# Mutations in a minibinder against a Coprococcus eutactus protein

The target was a nuclease-related domain-containing protein from Coprococcus eutactus.

Target sequence: MKEDRIKIGEEFEEKVYEELKAKLPKDAIILRNMYFITDGYINSELGYKTVQMDIIVICKGVFVIECKFLKNEKYSKIENCKTDNKKYKGRLCAYRFVNGKETRIKKSLYGLNQNESHYRFLRDILIKRFGFVTIKAITVFGGISKDKLKIKKVKENNYIYHEFDLVGCLKWALDTWSFAPLNEKNVAEFLSKIELKDIGREEVHIKQVEYFLNTKISNYSI

Starting binder sequence: MKEKDRKEFKRIYAELAKIVEEKKKTGKVDLEKAFDLADKLEDLLARGPGEKKKQEALRKLYEQLK

Predicted structure:
């Protein structure tokens, strides 16, 4: 059961990667499963906080893409949670039919805040070396049918696409947006140089995620 | 581009241009604000067909922020 969910998530990320590779300009650079160490010390056991990013596309600018697989049969609708509190603005509410009645699933779904933190991290490290760089975050949802996604973006830098729309929207952005001049190869080389490559990085990252969830710290950047 | 979006673009572009002028005069740059303004400008450009003049003008501002 847990292994099946992990496998399905990895298969979806691979599908997204292959579509981007096939359909974006051939000189686009696509990085995958990147881990970075931050300056956020946790404790002597866990060390410094790490972040994991699914896909980074470098083409005229930098696009950090987070892949979210949602089983279509599990949900009737996904939408932004209604709240006046800006603290919860990125949360998603999911629904399913229970005895013919559309009922909110008790726990909030995976929020948009994770990719906002990935955007912020990349912005901070790239500005220091390259100055102003066009950077955007993209959250792509797959598995679920497009008509069930009622999600509106909450930040100008964080885009939300269904898997069927991802490449078309990204190509539109590449043609429509202004981009700061960028040496794409130098950015890719820099990110690869600072990438955490340690054997066991994934297990360390998982332990950190568990630590933050167990201590109820509202850090969603893991 | 819709008329309201055109007006908003002009307003935000002027704010970004002020940041560029401050960098030229003092060497100081509020890059956090520059990123926020750029995100808004790019979002406005994404709402309609390509605006070649606006795209080029914004690219030139970005060059001055490097």
């Amino acid at each position: 059961m847990k292994e099946d969910r992990i496998k399905i998530g990895e298969e979806f990320e691979e599908k997204v990667y292959e579509e981007l590779k096939a359909k974006l300009p051939k000189d686009a650079i696509i990085l995958r499963n990147m881990y970075f160490i931050t300056d956020g010390y946790i404790n002597s056991e866990l060390g410094y906080k790490t972040v994991q990013m699914d896909i980074i596309v470098i083409c005229k600018g930098v696009f950090v893409i987070e892949c979210k697989f949602l089983k279509n049969e599990k949900y009737s609708k996904i939408e932004n949670c209604k709240t006046d509190n800006k603290k919860y603005k990125g949360r998603l509410c999911a629904y399913r039919f229970v005895n013919g009645k559309e009922t909110r699933i008790k726990k909030s779904l995976y929020g948009l805040n994770q990719n906002e933190s990935h955007y912020r991290f990349l912005r901070d490290i790239l500005i220091k070396r390259f100055g102003f760089v066009t950077i955007k975050a993209i959250t792509v949802f797959g598995g679920i049918s497009k008509d069930k996604l009622k999600i509106k973006k909450v930040k100008e830098n964080n885009y939300i696409y269904h898997e069927f729309d991802l490449v078309g929207c990204l190509k539109w952005a590449l043609d429509t947006w202004s981009f700061a001049p960028l040496n794409e190869k130098n950015v890719a080389e820099f990110l690869s140089k600072i990438e955490l490559k340690d054997i066991g990085r994934e297990e360390v990252h998982i332990k950190q995620v568990e630590y933050f969830l167990n201590t109820k710290i509202s850090n969603y950047s893991i | 581009m819709k008329e309201k979006d055109r007006k908003e673009f002009k307003r935000i572009y002027a704010e970004l241009a002020k940041i560029v002028e401050e960098k030229k005069k003092t060497g100081k740059v509020d890059l956090e604000k520059a990123f926020d303004l750029a995100d808004k400008l790019e979002d406005l450009l994404a709402r309609g067909p390509g605006e070649k003049k606006k795209q080029e003008a914004l690219r030139k501002l970005y060059e001055q922020l490097k």

All structures and outcomes described here were predicted by a model, and none was tested experimentally.

## Round 1: alanine 34 to aspartate, leucine 65 to methionine

Mutating the binder's alanine 34 to aspartate and leucine 65 to methionine was predicted to weaken binding relative to the starting design, the first incumbent. Ala34, in helix 2, had grazed the target's Phe132, and Leu65, in helix 3, had rested against it. The variant could not be placed reliably, but a charge beside this aromatic ring was a plausible liability.

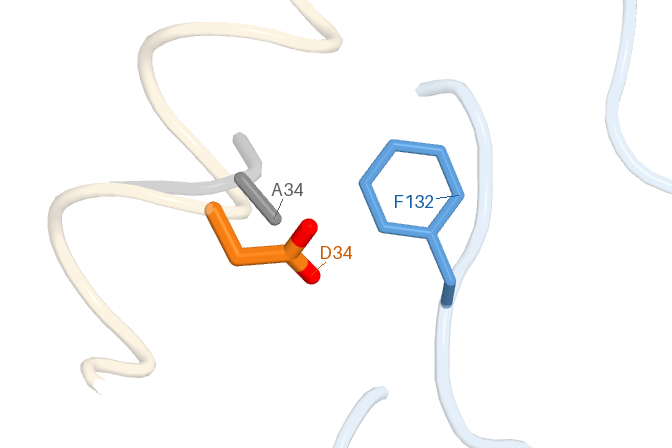
Alanine 34 to aspartate near the target's Phe132, with the old side chain in gray, the new one in orange and target residues in blue. Only one of the repeated predictions is pictured each time, with dashes for its possible hydrogen bonds; only those that persist from model to model count as bonds in the text.

## Round 2: glutamate 42 to glutamine, glutamine 55 to glutamate

A weaker binder was expected from changing glutamate 42 to glutamine and glutamine 55 to glutamate. Glu42, in helix 2, had lain against the target's Lys136, Trp177 and Ser178, while Gln55, in helix 3, had hydrogen-bonded to the backbone of target Thr176. No dependable pose emerged. Removing a negative charge near lysine and losing an amide hydrogen-bond donor were both possible costs.

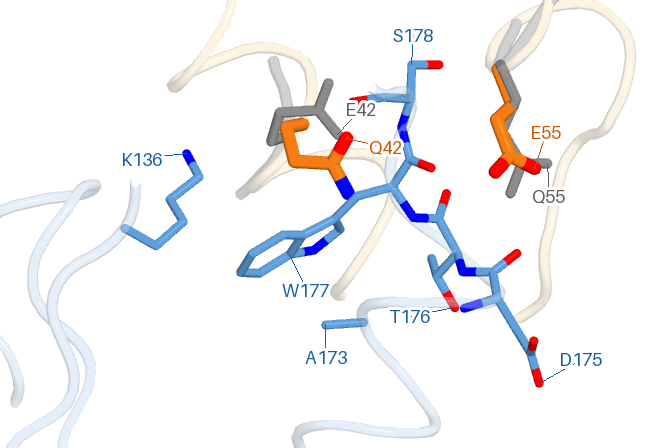
Glutamate 42 to glutamine and glutamine 55 to glutamate, with the target's Lys136, Thr176, Trp177 and Ser178.

## Round 3: glutamate 32 to aspartate, leucine 58 to threonine

Together, glutamate 32 to aspartate and leucine 58 to threonine were predicted to destabilize the complex. Glu32, in helix 2, had formed salt bridges with the target's Arg120 and Arg123, and Leu58, in helix 3, had touched its Ser178. Both replacements shortened the side chain, but the variant's placement was uncertain, and neither could be singled out.

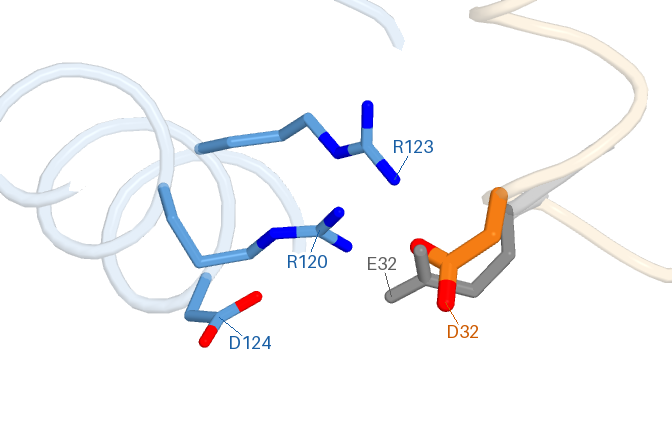
Glutamate 32 to aspartate beside the target's Arg120, Arg123 and Asp124.

## Round 4: tyrosine 62 to leucine

The single mutation of tyrosine 62 to leucine was predicted to weaken binding. From helix 3, the tyrosine had covered the target's Phe132, Ser178, Phe179 and Ala180. Leucine's contacts could not be established, although the result suggested that this patch needed the breadth of a ring as well as hydrophobicity.

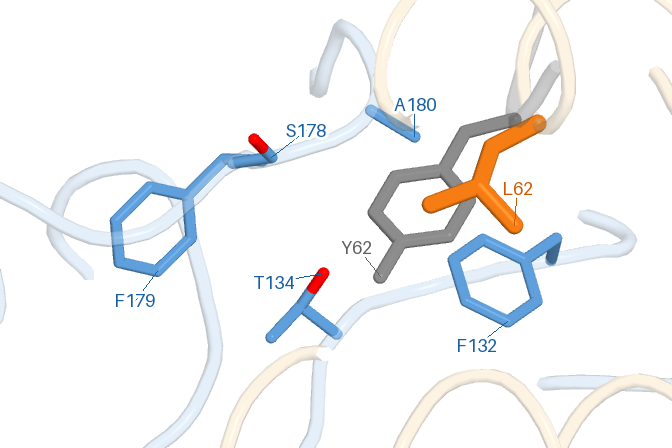
Tyrosine 62 to leucine among the target's Phe132, Ser178, Phe179 and Ala180.

## Round 5: tyrosine 62 to leucine, leucine 65 to tryptophan

Combining tyrosine 62 to leucine with leucine 65 to tryptophan was expected to give a weaker binder. Both original residues had leaned on the target's Phe132, and the variant had no trustworthy docked structure. A large ring one helical turn away apparently did not make up for the missing tyrosine.

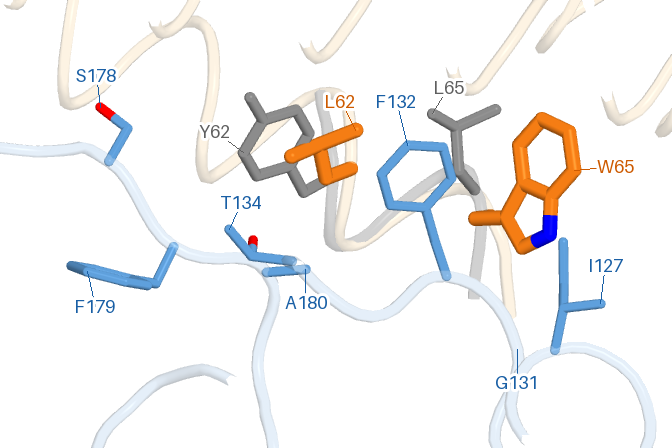
Tyrosine 62 to leucine and leucine 65 to tryptophan, with the target's Ile127, Phe132 and Phe179.

## Round 6: phenylalanine 35 to aspartate

Changing phenylalanine 35 to aspartate was predicted to destabilize the complex. This helix 2 ring had nestled against the target's Arg123, Ile127, Phe132 and Val133. The new arrangement was unresolved, but a small, strongly hydrated carboxylate probably suited the largely nonpolar site poorly, despite the nearby arginine.

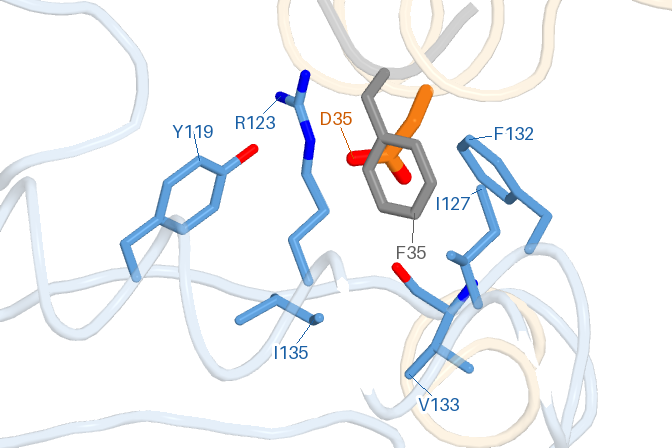
Phenylalanine 35 to aspartate, with the target's Arg123, Ile127, Phe132 and Val133.

## Round 7: glycine 48 to phenylalanine

Mutating glycine 48 to phenylalanine was predicted to strengthen binding, and this variant became the incumbent. The glycine, in the loop between helices 2 and 3, had only brushed the target's Trp172, and the phenylalanine made no consistent target contact. The binder's Pro49, however, now lay against Trp172, while its Glu42 exchanged contact with target Ser178 for a salt bridge to Lys136. The benefit may have been indirect, with the loss of a flexible glycine reshaping the loop.

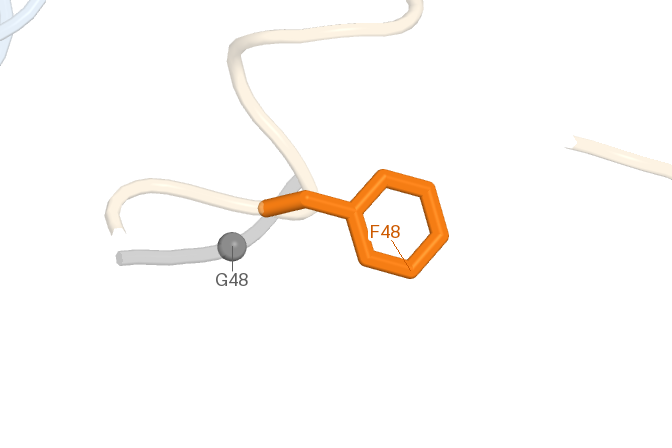
Glycine 48 to phenylalanine, with no target residue near enough to be drawn.

## Round 8: glutamate 32 to proline, tyrosine 62 to glutamine

With glutamate 32 changed to proline and tyrosine 62 to glutamine, the design was expected to be a far weaker binder. It gave no credible pose. Proline removed the charge that had paired with the target's Arg120 and Arg123 and may have disturbed helix 2, while glutamine removed the ring beside target Phe132. Either or both could have been responsible.

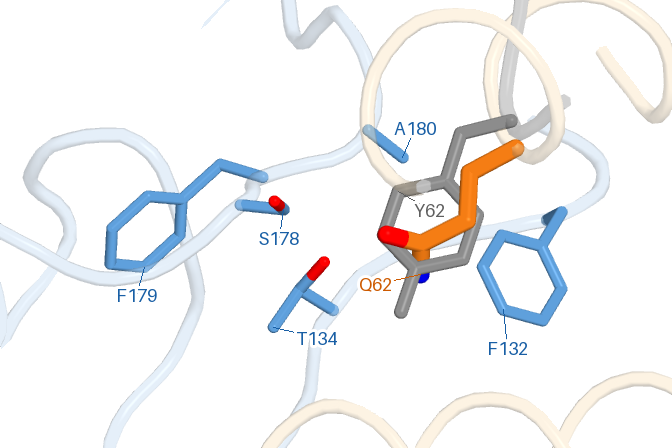
Tyrosine 62 to glutamine, with the target's Phe132, Ser178, Phe179 and Ala180.

## Round 9: alanine 34 to glutamine, alanine 46 to glutamate

The mutations alanine 34 to glutamine and alanine 46 to glutamate were predicted to destabilize the complex severely. In helix 2, Ala34 had skimmed the target's Phe132, and Ala46 had fitted against its Trp172 and Trp177. Longer polar side chains may have crowded these aromatic surfaces, although the modelled complex was too uncertain to show it.

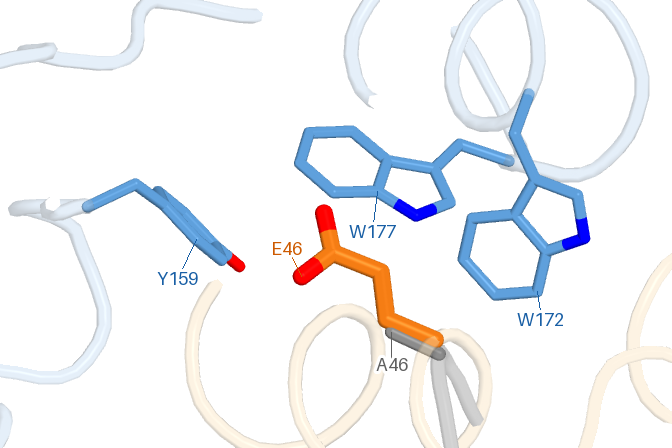
Alanine 46 to glutamate near the target's Tyr159, Trp172 and Trp177.

## Round 10: glutamate 42 to glutamine

On its own, glutamate 42 to glutamine was predicted to weaken binding. The salt bridge to the target's Lys136 became a neutral hydrogen bond, and the glutamine also touched target Trp177 and bonded to the Ser178 backbone. Because the two side chains were similar in shape, the charge appeared to matter more than the added contacts.

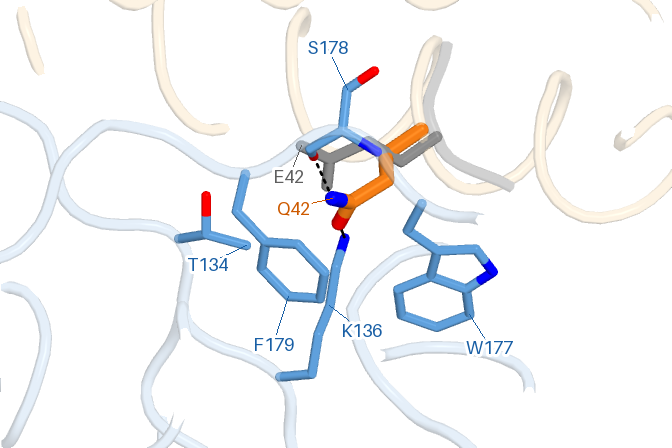
Glutamate 42 to glutamine beside the target's Lys136, Trp177 and Ser178.

## Round 11: leucine 31 to lysine

Changing leucine 31 to lysine left predicted binding about the same, and the incumbent was retained. The leucine, in helix 2, had contacted the target's Ile127 and Phe132; lysine kept only Ile127, presumably through its hydrocarbon stem. Elsewhere, the binder gained hydrogen bonds to target Thr134 and Tyr159 while helix 3 lost contacts with target Ser178, changes that may have cancelled out.

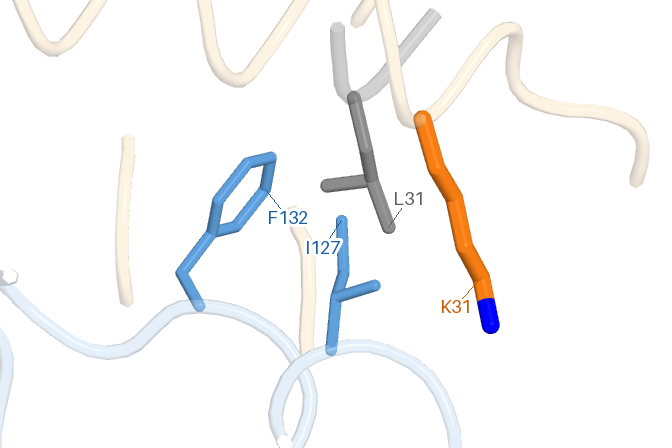
Leucine 31 to lysine, with the target's Ile127 and Phe132.

## Round 12: tyrosine 62 to valine, lysine 66 to arginine

Pairing tyrosine 62 to valine with lysine 66 to arginine was predicted to weaken binding greatly. The binder's terminal Lys66 had hydrogen-bonded to the target backbone at Phe130, Phe132 and Pro181. No new contacts could be assigned with confidence. The loss was consistent with the other replacements of Tyr62, valine being small and poorly suited to helices, though arginine may have contributed.

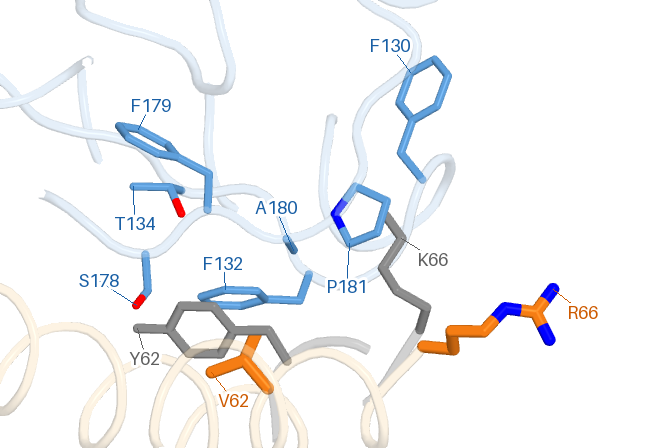
Tyrosine 62 to valine and lysine 66 to arginine, with the target's Phe130, Phe132, Phe179 and Pro181.

## Round 13: glutamate 32 to aspartate, lysine 66 to glutamine

Together, glutamate 32 to aspartate and lysine 66 to glutamine were predicted to stabilize the complex, and both were carried forward. Asp32 lost the salt bridge to the target's Arg120 but kept that to Arg123, adding a hydrogen bond from its own backbone. Gln66 still bonded to the backbone of target Phe132 and touched Pro181. The binder's Ala34 and Phe35 gained packing against target Phe132 and Ile135, respectively, which perhaps outweighed the lost polar contacts. Aspartate's acceptability here cast suspicion on Thr58 in round 3, although the backgrounds differed.

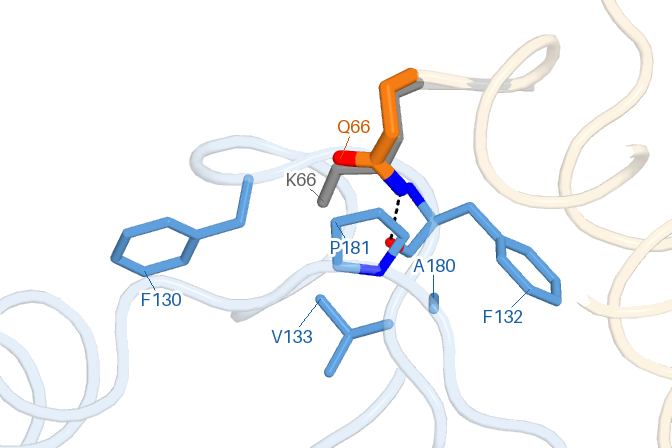
Lysine 66 to glutamine near the target's Phe130, Phe132 and Pro181.

## Round 14: phenylalanine 35 to tryptophan, leucine 58 to glutamate

The variant carrying phenylalanine 35 to tryptophan and leucine 58 to glutamate was expected to be a much weaker binder. Its position on the target remained undetermined. Tryptophan may have been too bulky for the site lined by the target's Ile127, Phe132 and Ile135, and glutamate introduced a charge where leucine had met target Ser178.

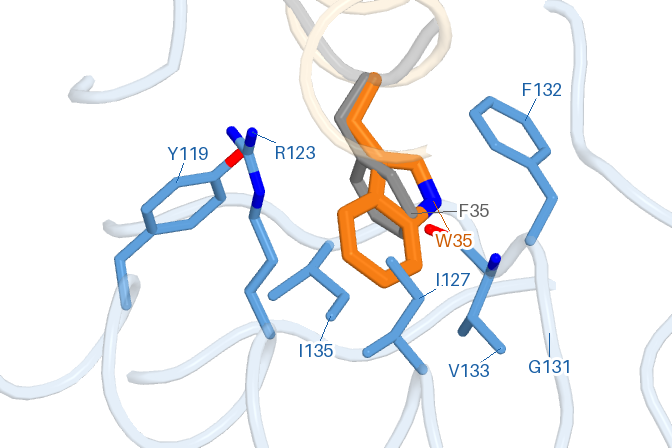
Phenylalanine 35 to tryptophan, with the target's Arg123, Ile127, Phe132, Val133 and Ile135.

## Round 15: leucine 31 to tyrosine, phenylalanine 35 to tyrosine

Mutating leucine 31 to tyrosine and phenylalanine 35 to tyrosine was predicted to strengthen binding, giving a new incumbent. Tyr31 stayed against the target's Ile127 but lost leucine's contacts with its Gly131 and Phe132. Tyr35 preserved the phenylalanine's packing and added a hydrogen bond to the backbone of target Val133, while the binder's Glu42 bonded to that of target Ser178. Satisfying a backbone polar group without sacrificing ring packing was a plausible source of the gain, but neither tyrosine was tested alone.

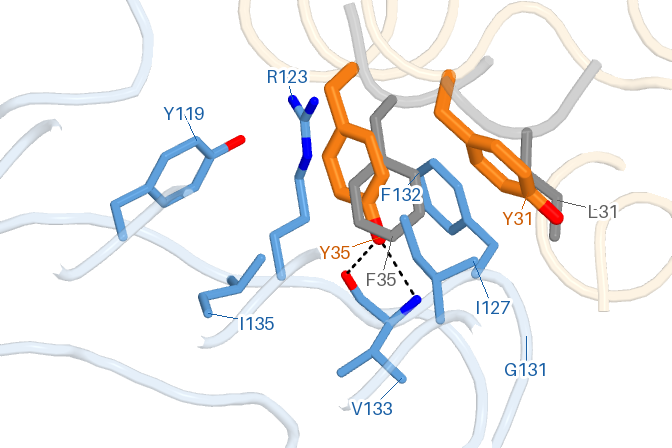
Phenylalanine 35 to tyrosine and leucine 31 to tyrosine, with the target's Ile127, Phe132, Val133 and Ile135.

## Round 16: glutamate 42 to histidine, glutamine 66 to lysine

Changing glutamate 42 to histidine and glutamine 66 to lysine was predicted to destabilize the complex. His42 kept the bond to the target's Ser178 backbone and added hydrogen bonds with its Lys136 and Trp177, while Lys66 regained the backbone of target Phe130. These contacts did not explain the loss. As in round 10, removing negative charge near Lys136 may have mattered, although this incumbent showed no salt bridge from Glu42.

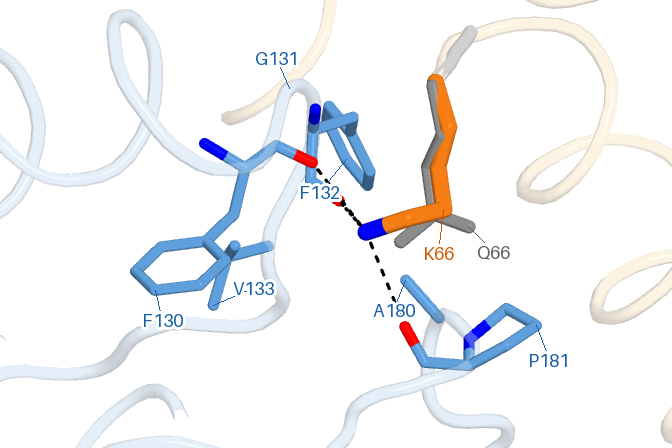
Glutamine 66 to lysine beside the target's Phe130, Phe132 and Pro181.

## Round 17: leucine 65 to phenylalanine

Leucine 65 to phenylalanine made little difference to the predicted stability of the complex and was not adopted. The ring kept leucine's contact with the target's Phe132 and also reached its Gly131. The binder's Leu16 and Ala34 joined the packing around Phe132, but its Asp32, Asp39 and Glu42 lost contacts with target Arg120, Glu156 and Trp177, respectively, possibly offsetting any benefit.

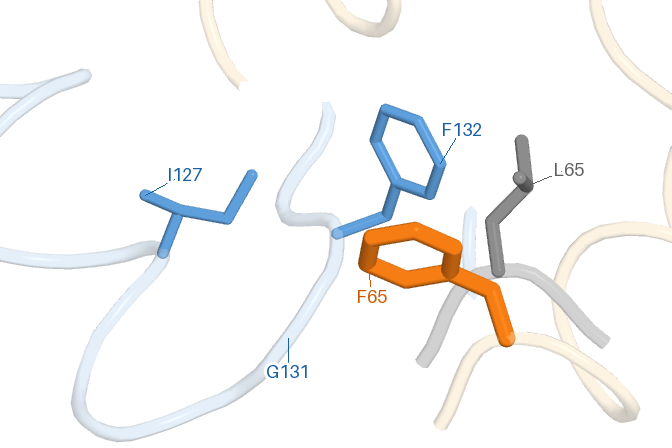
Leucine 65 to phenylalanine, with the target's Ile127, Gly131 and Phe132.

## Round 18: glutamine 55 to lysine, glutamate 63 to valine

With glutamine 55 changed to lysine and glutamate 63 to valine, the design was expected to be a stronger binder, and both helix 3 mutations were kept. Whereas Gln55 had hydrogen-bonded to the target backbone at Thr176, Lys55 reached it at Asp175 and lay along target Trp177 and Ser178. Val63, like the glutamate, rested on target Pro181, arguably as a better match for its nonpolar ring. The binder's Glu42 also traded its Ser178 contacts for a salt bridge to target Lys136. The mutations' separate contributions remained unknown.

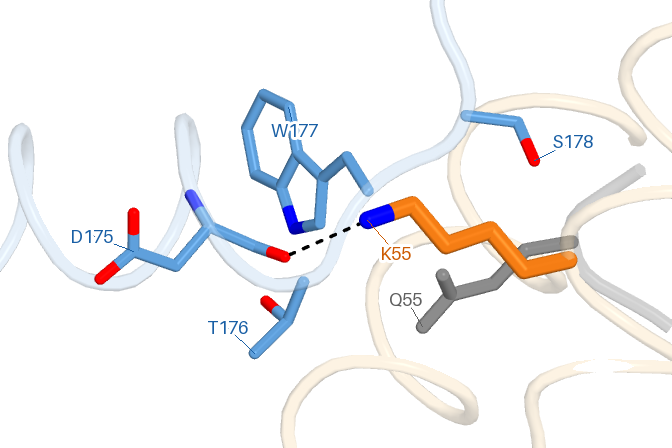
Glutamine 55 to lysine, with the target's Asp175, Thr176, Trp177 and Ser178.

## The final design and what the predictions favored

The round 18 design was the best overall and was expected to be a far stronger binder than the starting sequence. It carried Tyr31, Asp32, Tyr35, Phe48, Lys55, Val63 and Gln66, and its interface was modelled with confidence.

Final binder sequence: MKEKDRKEFKRIYAELAKIVEEKKKTGKVDYDKAYDLADKLEDLLARFPGEKKKKEALRKLYVQLQ

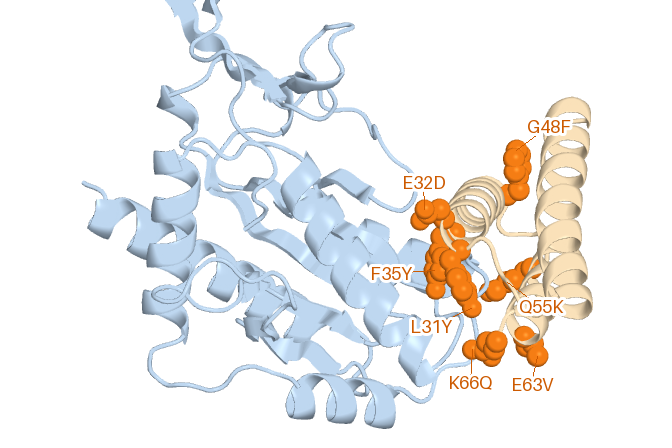
The final complex, with the target in pale blue, the binder in pale orange and side chains that differ from the start as orange spheres.

The predictions favored aromatic rings at binder positions 35 and 62 around the target's Phe132, with tyrosine at both in the best design. Acidic residues along helix 2 complemented the target's basic groups: position 32 faced Arg120 and Arg123, and positions 39, 42 and 43 engaged Lys136, Lys153 or both. The binder's Ala46, Pro49, Lys55, Leu58, Val63 and Gln66 followed the target segment from Trp172 to Pro181, supplying nonpolar packing and hydrogen bonds to its backbone. Phenylalanine at binder position 48 seemed to help indirectly, and positions 31 and 65 tolerated some variation.

The predictions disfavored smaller nonaromatic residues at 35 or 62 and loss of the negative charge at 42. Tryptophan at 35, proline at 32 and polar replacements at 34, 46 or 58 also appeared best avoided, although that evidence came only from paired mutations.